# Redesigning a minibinder against a bacterial HPr domain-containing protein

Our target was a bacterial HPr domain-containing protein.

Target sequence: MISQSVTVVNQLGMHARAAAKFVHLATRYQSRVRVARDSREMDGKSIMGILLLAAARGSTITISADGRDESDAVSALVALVESGFGEEAPAAAASEHSETSRSEWGWGPTSGKK

Starting binder: MSDKEIFELVAELFKRDMKRTIKKEVAKSDDPEEAAKRVTKMYMKEWRKVLREFAEEEEEEAQ

Every structure and outcome here came from computational prediction, and none was measured.

## 1. Glu46Gly + Phe54Asp

Versus the starting binder, our first baseline, Glu46Gly + Phe54Asp was predicted to bind worse. Both swaps sat in the binder's second helix. Glycine nearly lost the glutamate's contact with target Met48, while Asp54 traded packing against target Arg17 for a salt bridge. Perhaps that charge pair could not repay the lost packing.

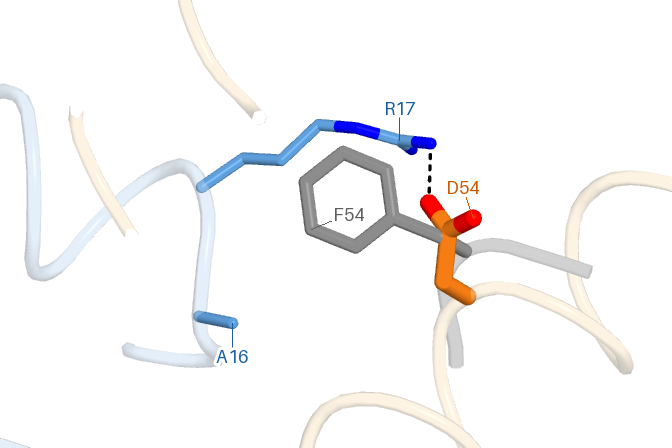
Phe54Asp, with the old side chain gray, the new one orange, and target Ala16 and Arg17 blue. In every panel, a dashed line is a polar contact in that particular model; a bond that most other predictions lack is treated as absent in the text.

## 2. Asp3Leu + Asp17Glu

The candidate bearing Asp3Leu + Asp17Glu was predicted to stick less well than the baseline. In the first helix, Leu3 replaced a salt bridge to target Arg17 with packing. Glu17 kept the aspartate's hydrogen bonds to target Ser46 and the backbone of Ile47 and Met48. We could not tell which swap was responsible.

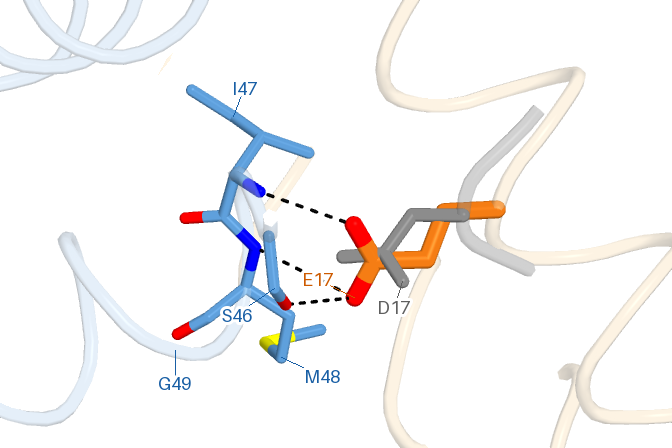
Asp17Glu beside target Ser46, Ile47 and Met48.

## 3. Lys49Arg + Glu60Ala

Bearing Lys49Arg + Glu60Ala, the binder was expected to bind more strongly, and it became the baseline. Neither of these second-helix positions touched the target consistently, before or after, so the contacts left the gain unexplained.

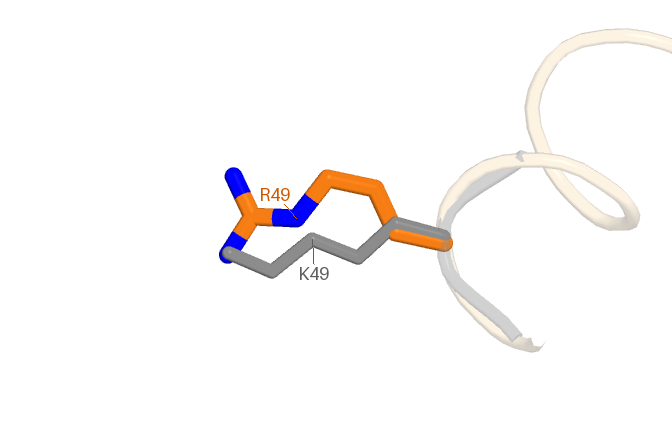
Lys49Arg, with the old binder overlaid on the new pose and no target residue near enough to draw.

## 4. Ile6Asp + Glu46Met

In the model, Ile6Asp + Glu46Met appeared to improve binding, and both swaps were carried forward. First-helix Ile6 had rested against target Arg17 and Lys21; aspartate instead formed a salt bridge with Arg17. As the binder shifted, Met46 reached beyond target Met48 to Leu51 and Leu52. Either match may have helped: an acid beside positive charge, or a flexible, oily side chain on a hydrophobic patch.

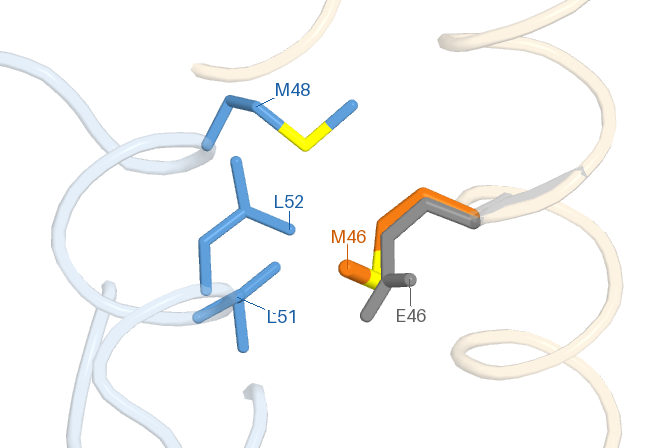
Glu46Met against target Met48, Leu51 and Leu52, with the old binder overlaid.

## 5. Glu12Leu + Asp17Val

Against this new baseline, Glu12Leu + Asp17Val was predicted to bind far worse. The binder could no longer be placed reliably. Its Glu12 had made no lasting contact, so suspicion fell on position 17, where valine's side chain could not accept the aspartate's hydrogen bonds.

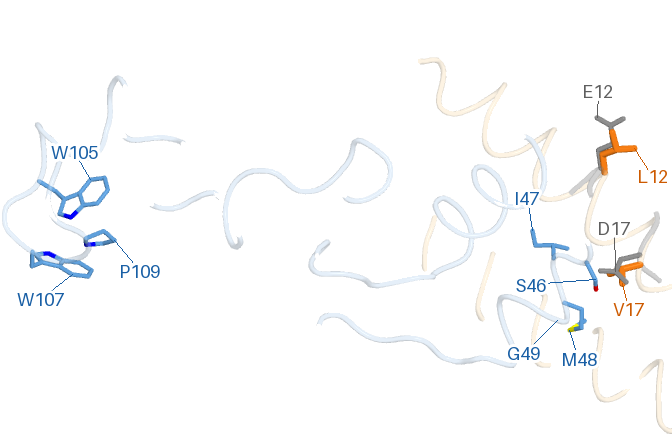
Glu12Leu + Asp17Val, with target residues including Ser46, Ile47 and Met48.

## 6. Leu13Met + Phe14Leu

The candidate carrying Leu13Met + Phe14Leu stuck far less well than the baseline in the prediction. In the first helix, Met13 added target His24 to the leucine's partners, Ala20, Val23 and Ile47, and Leu14 still met Ile47. But the binder moved, losing packing at its Leu9 and Val10 and a hydrogen bond from Asp17. Shape probably mattered here as well as hydrophobicity.

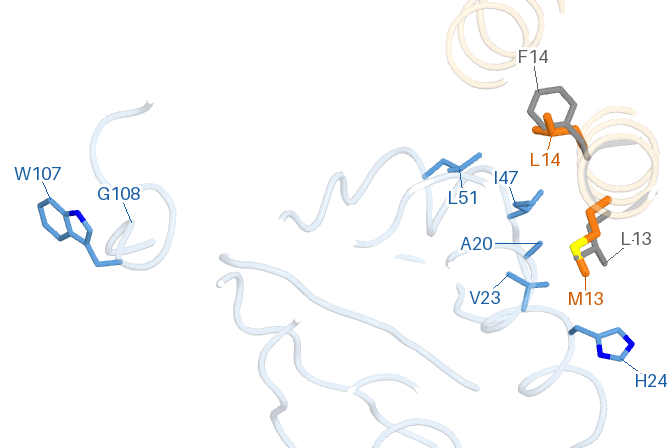
Leu13Met + Phe14Leu near target Ala20, Val23, His24 and Ile47.

## 7. Tyr43Arg + Phe54Ile

With Tyr43Arg + Phe54Ile, computed binding was much weaker. The binder's Tyr43 had lain against target Met48, and its Phe54 against target Arg17. Those broad rings may have helped seat the second helix, but the new arrangement was too uncertain to interpret.

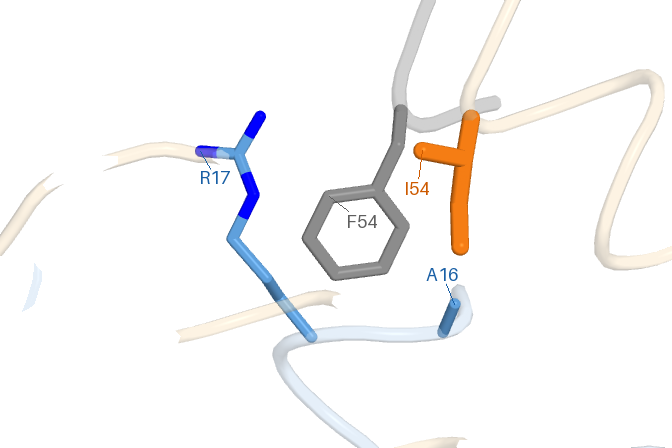
Phe54Ile beside target Ala16 and Arg17.

## 8. Asp17Glu + Ile22Thr

As modelled, Asp17Glu + Ile22Thr appeared to leave the binder worse at binding. Position 22 had no regular target partner either way, and Glu17 again preserved the hydrogen bonds, though the binder shifted. Perhaps glutamate's extra carbon made the same bonds harder to accommodate.

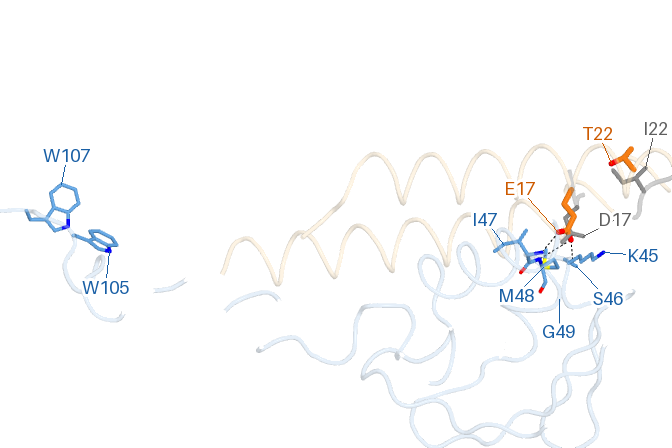
Asp17Glu + Ile22Thr, with target residues including Lys45, Ser46, Ile47 and Met48.

## 9. Asp3Trp + Glu53Val

Compared with the baseline, Asp3Trp + Glu53Val was predicted to bind far worse. Trp3 leaned on target Arg17 in place of the salt bridge. Second-helix Glu53 had touched target His15 and hydrogen-bonded to the Ala16 backbone; valine only grazed them in an altered pose. Losing that polar anchor was one plausible cause.

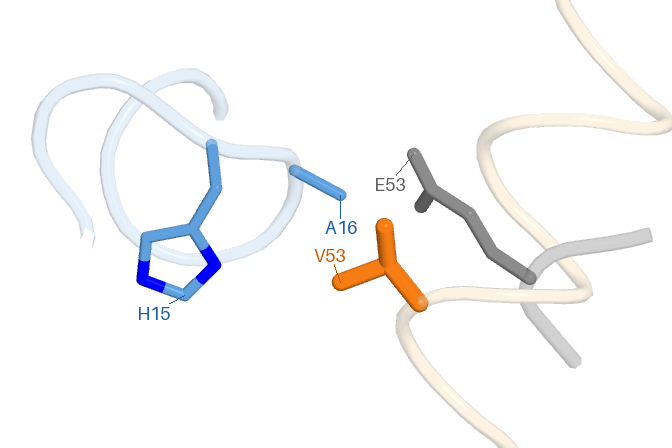
Glu53Val beside target His15 and Ala16.

## 10. Phe14Met + Asp17Glu

The binder bearing Phe14Met + Asp17Glu was expected to hold on less well than the baseline. Met14 stayed against target Ile47 and Glu17 kept its partners, but the pose changed. Glutamate at 17 had now accompanied three setbacks, suggesting that the shorter aspartate fitted better.

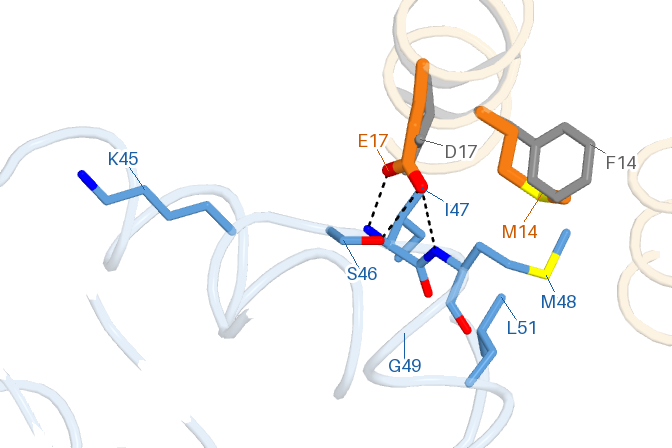
Phe14Met + Asp17Glu near target Ser46, Ile47, Met48 and Leu51, with the old binder overlaid.

## 11. Phe14Met + Thr21Val

Carrying Phe14Met + Thr21Val, the binder had much weaker predicted binding. Met14 again met target Ile47, and neither residue at 21 engaged the target steadily. The binder resettled, and its Val10 lost contact with target Ala20. The rigid phenylalanine ring may have helped position the first helix.

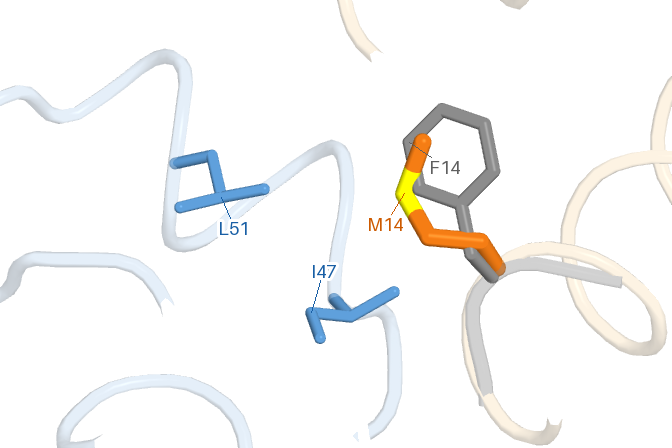
Phe14Met near target Ile47 and Leu51, with the old binder overlaid.

## 12. Val10Leu + Phe14Met

In the model, Val10Leu + Phe14Met appeared to make binding far worse. Leu10 kept target Ala16 and Ala20 and also reached Ile47, which Met14 still touched. So why the loss? The binder moved, possibly because leucine crowded the interface, although the missing ring could also have been responsible.

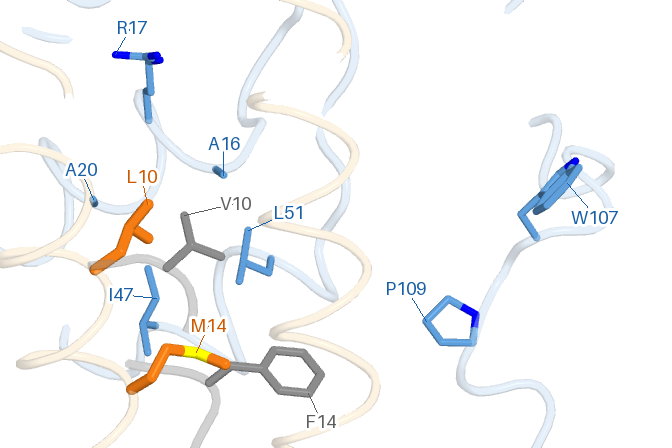
Val10Leu + Phe14Met near target Ala16, Ala20 and Ile47.

## 13. Thr21Ile + Glu53Asn

Versus the baseline, Thr21Ile + Glu53Asn was computed to bind far worse. Position 21 still found no consistent partner. Asn53 let go of target His15 and Ala16, and the repositioned binder lost the hydrogen bond from its Asp17 to target Ile47. Asparagine, though polar, probably lacked glutamate's reach or charge.

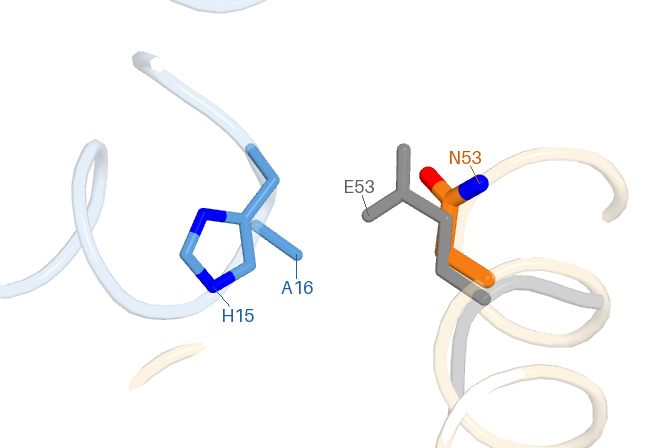
Glu53Asn with target His15 and Ala16.

## 14. Asp3Leu + Val10Ala

The candidate bearing Asp3Leu + Val10Ala was predicted to stick better than the baseline, and replaced it. Leu3 exchanged the salt bridge for packing against target Arg17. Where valine had pressed on target Ala16 and Ala20, Ala10 merely brushed Ala20 and Ile47.

In the new pose, the binder's Met1 backbone hydrogen-bonded to target Arg17, and its Asp6 gained a salt bridge to target Lys21. Alanine may have made room for this. And unlike in candidate 2, Asp6 was there to pair with Arg17, perhaps making Asp3 dispensable.

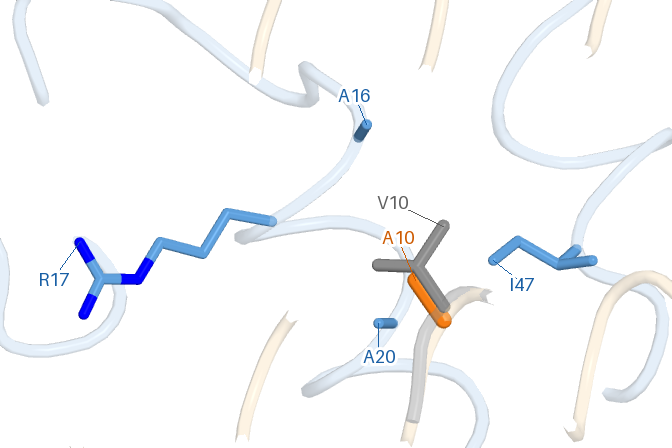
Val10Ala among target Ala16, Arg17, Ala20 and Ile47.

## 15. Met1Ile + Leu13Met

With Met1Ile + Leu13Met, the binder was expected to bind much less strongly. At the chain's tip, Ile1 lost the backbone hydrogen bond to target Arg17. Met13 lost target Ala20, and binder Asp17 stopped packing against target Ile47. Together with candidate 6, this hinted that branched leucine suited the site better.

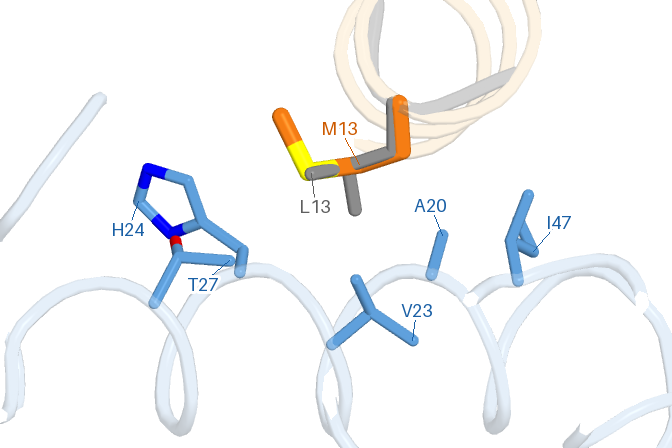
Leu13Met near target Ala20, Val23, His24 and Ile47, with the old binder overlaid.

## 16. Asp6Ala + Ala10Val

As modelled, Asp6Ala + Ala10Val appeared to weaken binding, so the baseline stood. Ala6 still touched target Arg17 but gave up the salt bridges to it and Lys21. Val10 regained target Ala16, while binder Met1, Leu3 and Phe54 all came away from Arg17. Lost charge, added bulk or both could have been the cause.

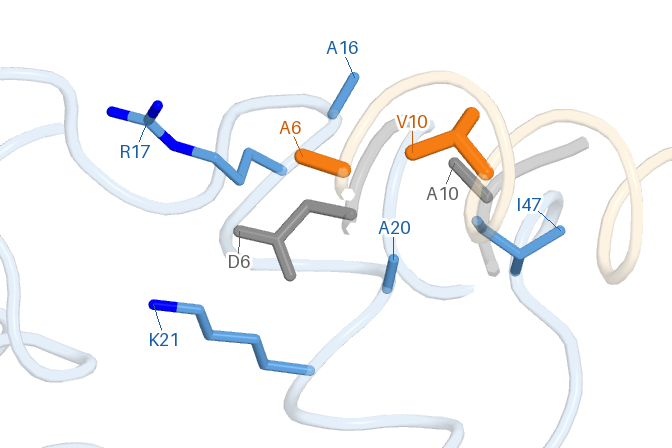
Asp6Ala + Ala10Val near target Ala16, Arg17, Ala20 and Lys21.

## What this target wanted

The best design was candidate 14, predicted to bind far better than the start. It carried Asp3Leu + Ile6Asp + Val10Ala + Glu46Met + Lys49Arg + Glu60Ala.

Final binder: MSLKEDFELAAELFKRDMKRTIKKEVAKSDDPEEAAKRVTKMYMKMWRRVLREFAEEEEAEAQ

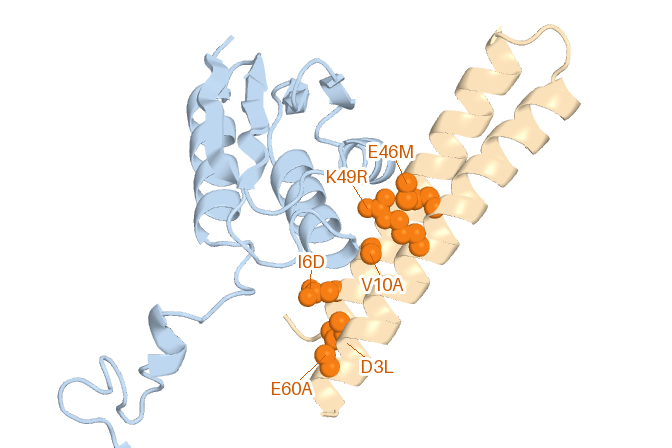
The final complex, with the target pale blue, the binder pale orange, and side chains that differ from the start as orange spheres.

So what did we learn? Swaps always came in pairs, so each single-position lesson remained an inference.

The predictions favored acids at the target's polar sites: binder Asp6 facing Arg17 and Lys21, a short Asp17 at Ser46 and the neighboring backbone, and a longer Glu53 reaching the Ala16 backbone. Binder Glu57 and Glu61, never varied, also paired with target Arg17.

They also favored well-fitted packing: binder Leu13 against target Ala20, Val23, His24 and Ile47, Met46 across Met48, Leu51 and Leu52, and Leu3 along Arg17. Aromatic rings at binder positions 14, 43 and 54 and a small residue at 10 completed the surface.

They disfavored candidates that removed those rings, enlarged position 10, put methionine at 13, or replaced the acids at 6, 17 or 53, even when the replacement seemed to keep the same contacts.